# Interface mutations in a minibinder against Pseudomonas Immunity protein 8

Target, Immunity protein 8 from Pseudomonas: MNAKLKRVHSPDIYNLENHHPECSDDFSFLLQAMIGPADEDGEESFDIEVCTPKWIEKKLGLDEVLVGMHYIIVREYNYQKIIHTIEKFLLSCSGANWNEVSKKVSRLGLWEFESYEDGGHE

Starting minibinder: RRRLYTAEEALYKVRNHHKLLVELGGLSVEEAAERIRAFLRRHGVYSPEVEEELRAIAREAEEGRRRRAQ

Backbone model:
Amino acid sequence: MNAKLKRVHSPDIYNLENHHPECSDDFSFLLQAMIGPADEDGEESFDIEVCTPKWIEKKLGLDEVLVGMHYIIVREYNYQKIIHTIEKFLLSCSGANWNEVSKKVSRLGLWEFESYEDGGHE
Amino acid sequence: RRRLYTAEEALYKVRNHHKLLVELGGLSVEEAAERIRAFLRRHGVYSPEVEEELRAIAREAEEGRRRRAQ
């Protein structure tokens, strides 16, 4: 069983494909990657924080610590590069069933059915 | 910036993720239901309607097992 990116959306950005951030090098947004089995209908959400190094530096401040899971870090907003990066990661996410595949995909994005409380990105 | 979910989306999660979690994922019906409950509670859209749907799915799965065992 192989993983496929079915679609992407964001509660922060209405149209990801045509988005132009106000600051080209200073932004952060939630990307929900809708990923499912390549040969089956259905998809589940894997949450990814897409952000810039300048945004991370501001969030860290002087004494903050971030656990660096489920980030895609970019120099600038490029929709196609983000999609390509996700799709490339999915090439390594094969398994015997959806549970195995989704566990591998969850290294990239926070799976919506993860078994622990979400302590992730804000 | 958490996504807000509607009651309709909550019912969709129940009905459509059973295939992915159980049939294709190999989770038990009980394990899948627990994960869906936790998700819906975390997002504030858990309801008696959702719970009844989860229990209906569990009853149908149990009835199917009994029929095949006969």

All structures are computer models, and all binding effects are predicted from them rather than measured.

## Helices 1 and 2 and their connecting loop

L24Y replaces a helix 1 leucine that rests against target E40 and shares a backbone hydrogen bond with target W98. Relative to the starting design, the mutation weakens the predicted association. The mutant cannot be placed reliably on the target, so poor accommodation of the larger ring is only a possibility.

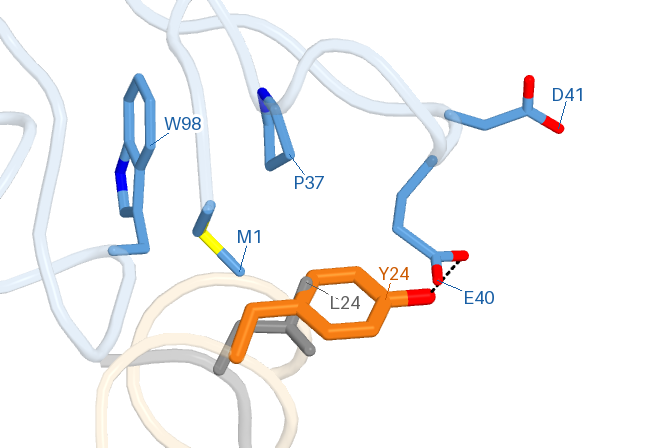
L24Y with target M1, P37, E40, D41 and W98, showing the old side chain in gray, the new in orange and target residues in blue. These views use one predicted model apiece and draw its polar contacts as dashes; the text follows the consensus of the predictions, so the two can differ.

K19R alters the helix 1 lysine that forms a salt bridge with target E40. As modeled, it appears to impair binding. The charge is conserved, and no dependable pose emerges to explain the loss.

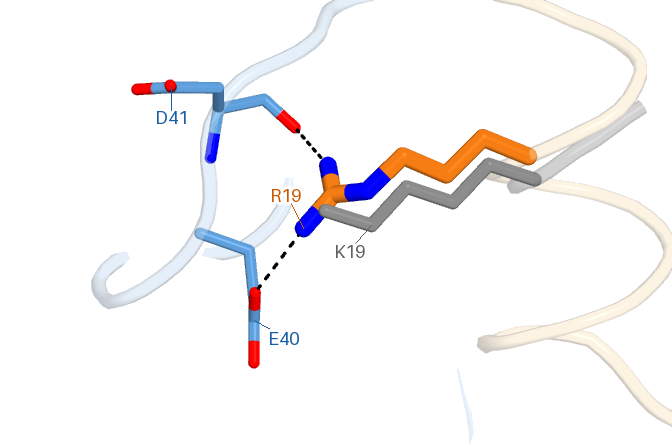
K19R with target E40 and D41.

I36S shortens a helix 2 side chain lying against target F113. If tested, this mutant should come out ahead of the starting design, and it becomes the working design. Serine only grazes F113, and binder L24 and R35 lose their hydrogen bonds to the target backbone. However, binder R2, L4 and Y5 gain contacts with target D12, P11 and Q32, respectively, suggesting that the smaller residue lets the binder settle differently.

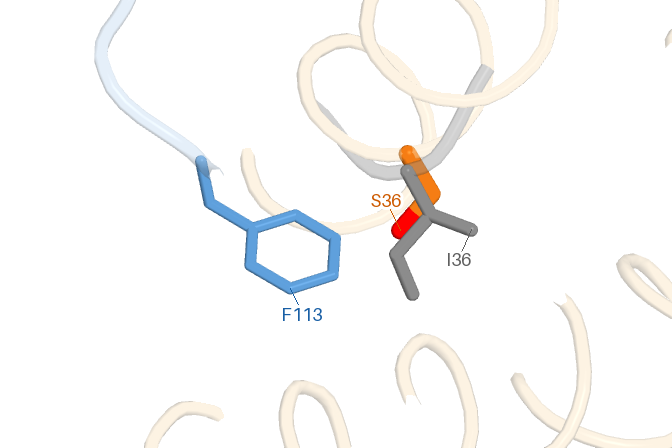
I36S with target F113.

G25Y adds a ring at a loop position that scarcely reaches target N97. Predicted target engagement is reduced relative to the working design. Tyrosine lies against target N97 and N99, but binder L27 loses its contact with N99. The loop may need the conformational freedom of glycine.

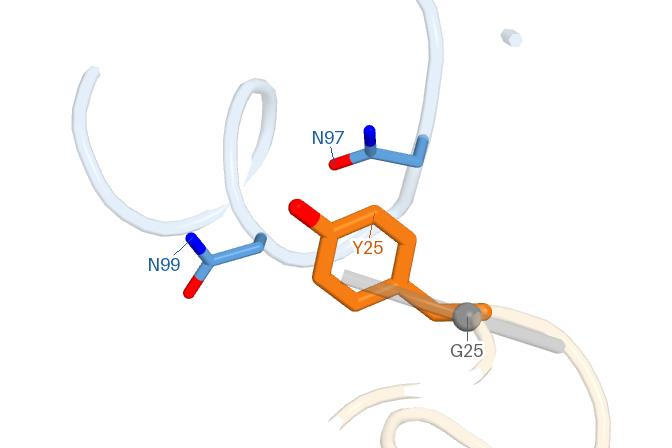
G25Y with target N97 and N99.

## The N-terminal loop and the surface around target F113

R3F replaces a loop arginine that has no persistent target contact in the working design. The mutation greatly strengthens the predicted association and is carried forward. Phenylalanine settles against target H9, P11, L30 and Q32, a partly nonpolar patch that probably suits a ring better than a charge. Binder Y5 gains packing against target E112 and binder Y12 engages target E43, although binder L4, L20 and L27 lose some packing.

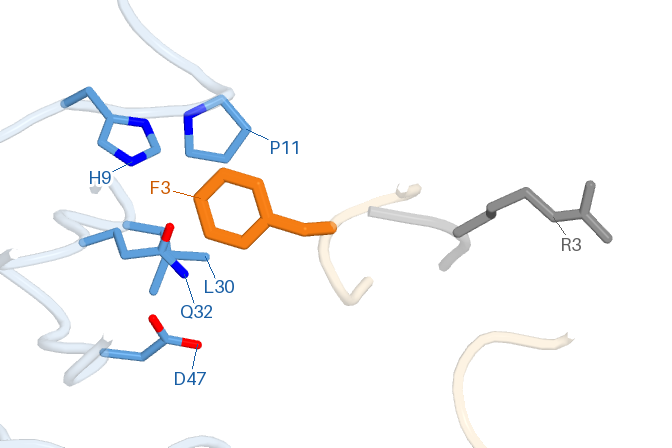
R3F with target H9, P11, L30, Q32 and D47, the old binder superimposed on the new pose.

V14Y enlarges a helix 1 residue that just brushes target F113. In the model, it appears to impair binding severely. No trustworthy pose results, but tyrosine may be too large for the space beside F113.

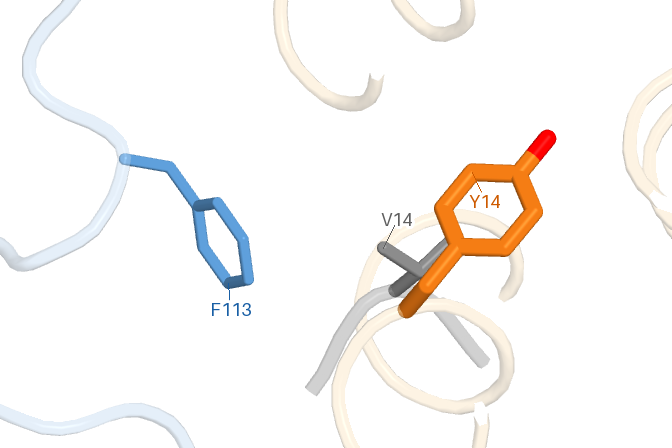
V14Y with target F113.

F39K removes a helix 2 ring that rests on target E112 and F113. This mutant is expected to fall far behind the working design. Lysine forms a salt bridge with E112 and still touches F113, but binder Y5 releases E112 and binder F3 leaves target H9. The added charge pair apparently cannot replace aromatic packing and the contacts it supports.

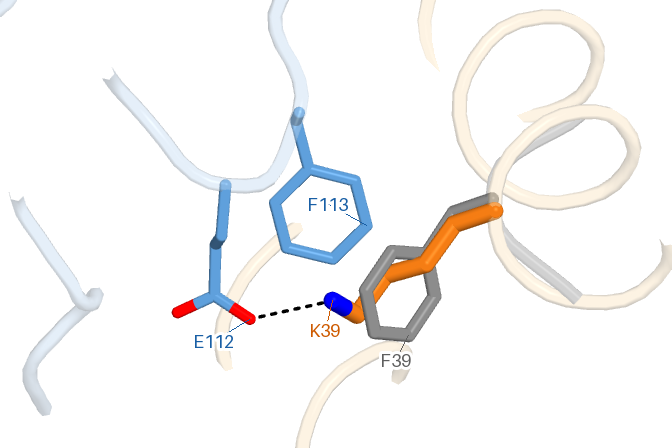
F39K with target E112 and F113.

## Contacts around target E40 to E44 and E112

L24G deletes the side chain that meets target E40. Its computed effect is reduced target engagement. Glycine makes no lasting contact, and binder Y12 loses packing against target E43, though the backbone of binder G26 gains a hydrogen bond to target N99. Together with L24Y, this suggests that the position suits a medium-sized aliphatic residue.

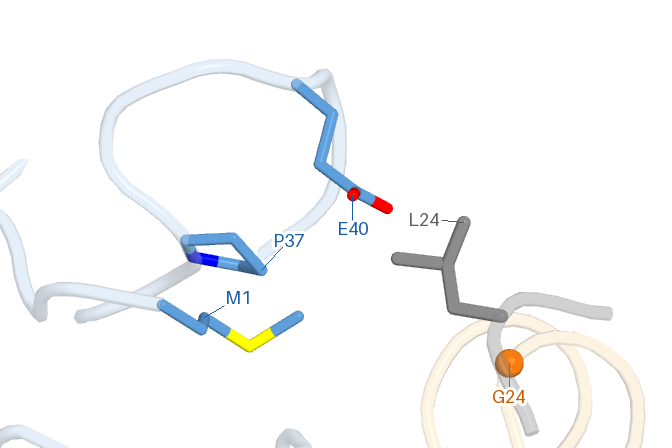
L24G with target M1, P37 and E40.

K19R is next made in the current working design, where the lysine donates a hydrogen bond to the backbone of target D41. The mutation weakens the predicted association in this background too. Arginine keeps that bond and adds packing against D41, while binder Y12 loses packing against target E43. The bulkier group may fit this acidic loop less well, although the contacts do not establish why.

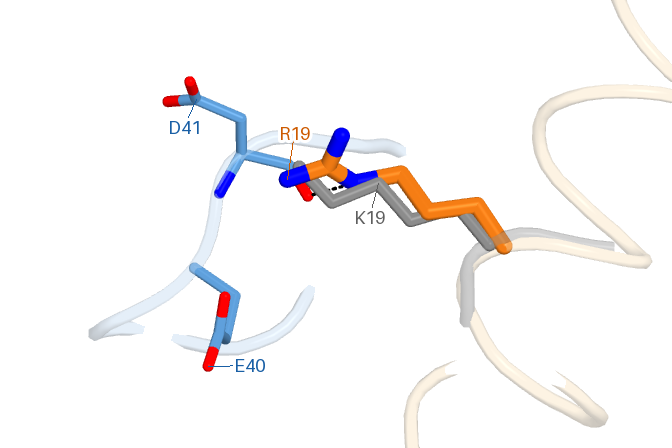
K19R in the I36S/R3F background, with target E40 and D41.

Y5R replaces a loop tyrosine that hydrogen-bonds to target Q32 and E112 and leans on the latter. As modeled, it appears to impair binding greatly. Arginine finds no stable partner, and binder F3 loses target P11, L30 and Q32, despite new contacts along helix 1. Tyrosine probably helps position the whole N-terminal loop.

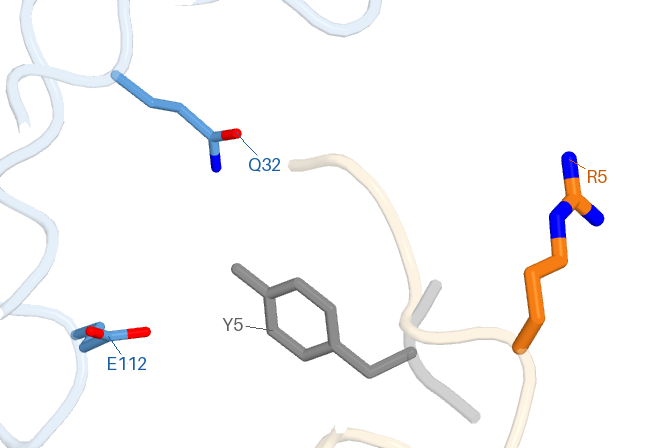
Y5R with target Q32 and E112.

N16K changes a helix 1 asparagine that sits against target E43 and hydrogen-bonds to its backbone. If tested, this mutant should come out far behind the working design. Lysine touches target G42 instead, and binder Y5 and Y12 lose their hydrogen bonds to target E112 and E43, respectively. A short, well-placed amide seems to matter more here than complementary charge.

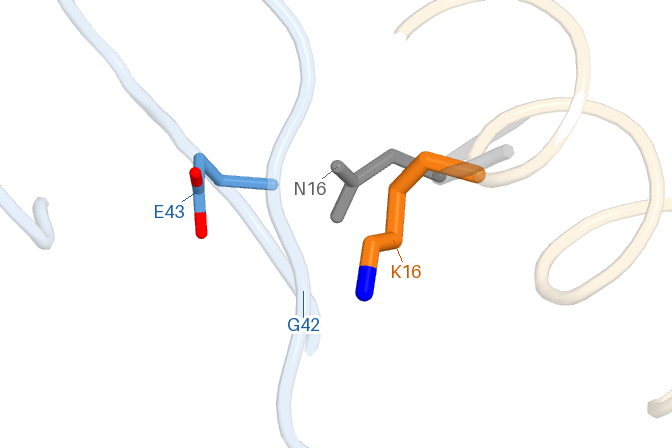
N16K with target G42 and E43.

L21Q places an amide where a helix 1 leucine contacts target W98 and N99. Predicted target engagement improves, and the mutation joins the working design. Glutamine hydrogen-bonds to target E44, N99 and S102 while lying against target W98 and W111. Binder L24 and R35 regain their bonds to the target backbone, though binder H17 loses packing against E44. Glutamine likely satisfies polar groups beside the tryptophans that leucine cannot.

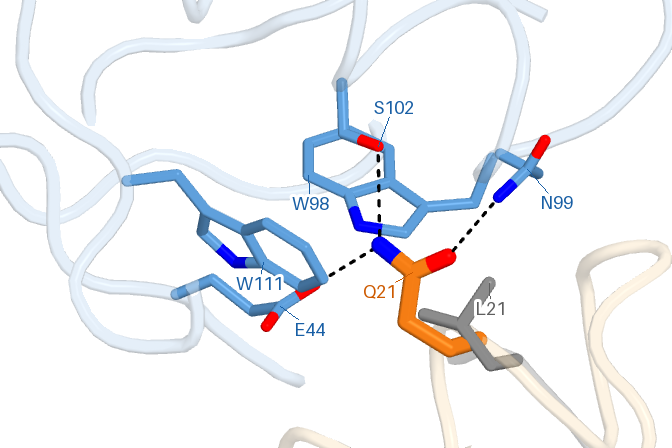
L21Q with target E44, W98, N99, S102 and W111.

## Polar side chains across the three helices

R35K alters a helix 2 arginine that lies on target W111 and hydrogen-bonds to the backbone of target F113. Relative to the working design, it weakens the predicted association. Lysine keeps the W111 contact but loses the hydrogen bond, which may require the longer reach of arginine.

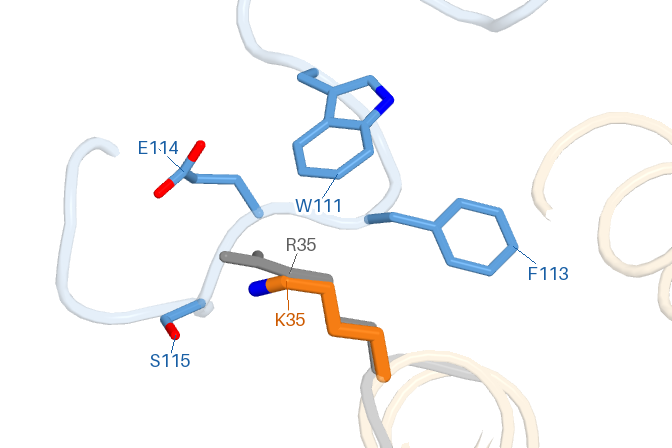
R35K with target W111, F113, E114 and S115.

K13T shortens a helix 1 lysine that hydrogen-bonds to target Q32 and S45, runs along target E112 and F113, and forms a salt bridge with E112. The modeled mutation appears to impair binding severely. Threonine retains only the F113 contact, and binder Y5, Y12 and V14 also lose interactions. Both length and charge probably matter here.

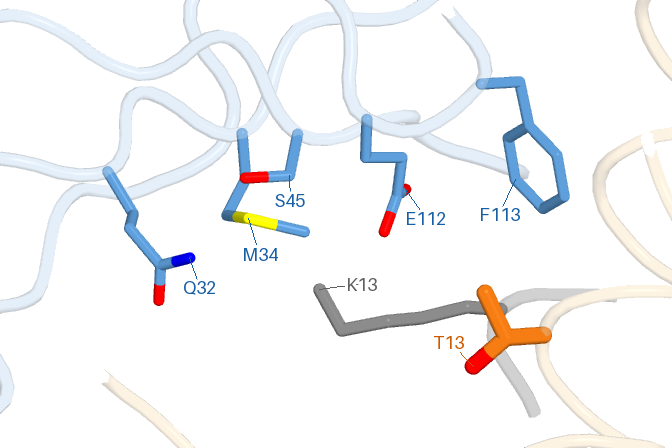
K13T with target Q32, M34, S45, E112 and F113.

R68N replaces a helix 3 arginine that forms a salt bridge with target E40. The mutant is expected to come out about level with the working design, and it is not carried forward. Asparagine has no consistent target contact, while binder A38 gains one with target Y116. The salt bridge may be dispensable, or its loss may be offset.

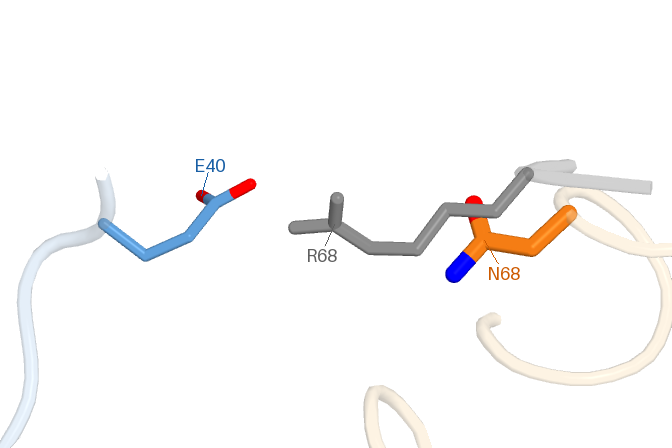
R68N with target E40.

Y12K exchanges a helix 1 tyrosine that hydrogen-bonds to target E43. Computed target engagement is reduced relative to the working design. Lysine does not hold onto the target, and binder R2 loses its contacts with target D12, L30 and E49. The rigid tyrosine may present a hydrogen bond donor more precisely than a flexible lysine.

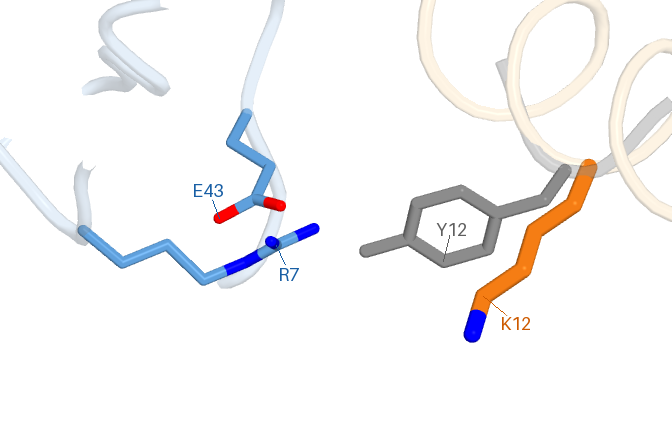
Y12K with target R7 and E43.

## The complete interface

The best design, R3F/L21Q/I36S, has a confidently modeled interface and is predicted to bind far better than the starting design.

Final sequence: RRFLYTAEEALYKVRNHHKLQVELGGLSVEEAAERSRAFLRRHGVYSPEVEEELRAIAREAEEGRRRRAQ

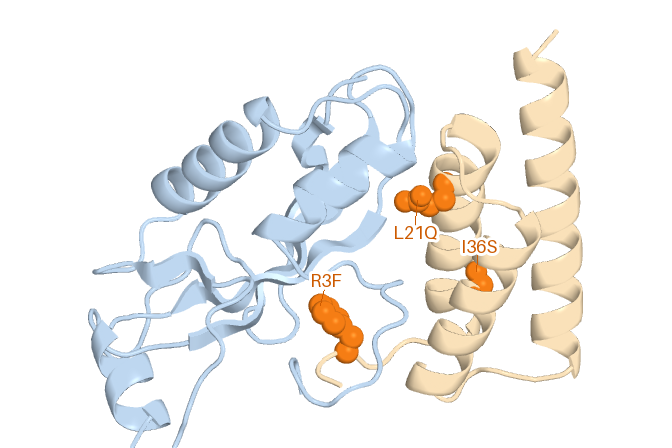
The final complex, with the target in pale blue, the binder in pale orange and the side chains that differ from the start as orange spheres.

The predictions favor a binder whose N-terminal loop carries aromatic residues, with F3 on the patch around target P11 and L30, and Y5 linking target Q32 and E112. On helix 1, they favor a long cation at 13, tyrosine at 12, amides at 16 and 21, a compact residue at 14, lysine at 19 and leucine at 24. Binder H17 and L20 also contact the target, but no mutant probes them. On helix 2, they favor arginine at 35 and a ring at 39 against target W111 to F113, with serine preferred to isoleucine at 36.

The predictions disfavor tyrosine at binder positions 14, 24 and 25, glycine at 24, threonine at 13, and swaps between lysine and arginine at 19 and 35. Although the target surface is acidic, they also disfavor trading the rings or amide at binder positions 5, 12, 16 and 39 for positive charge.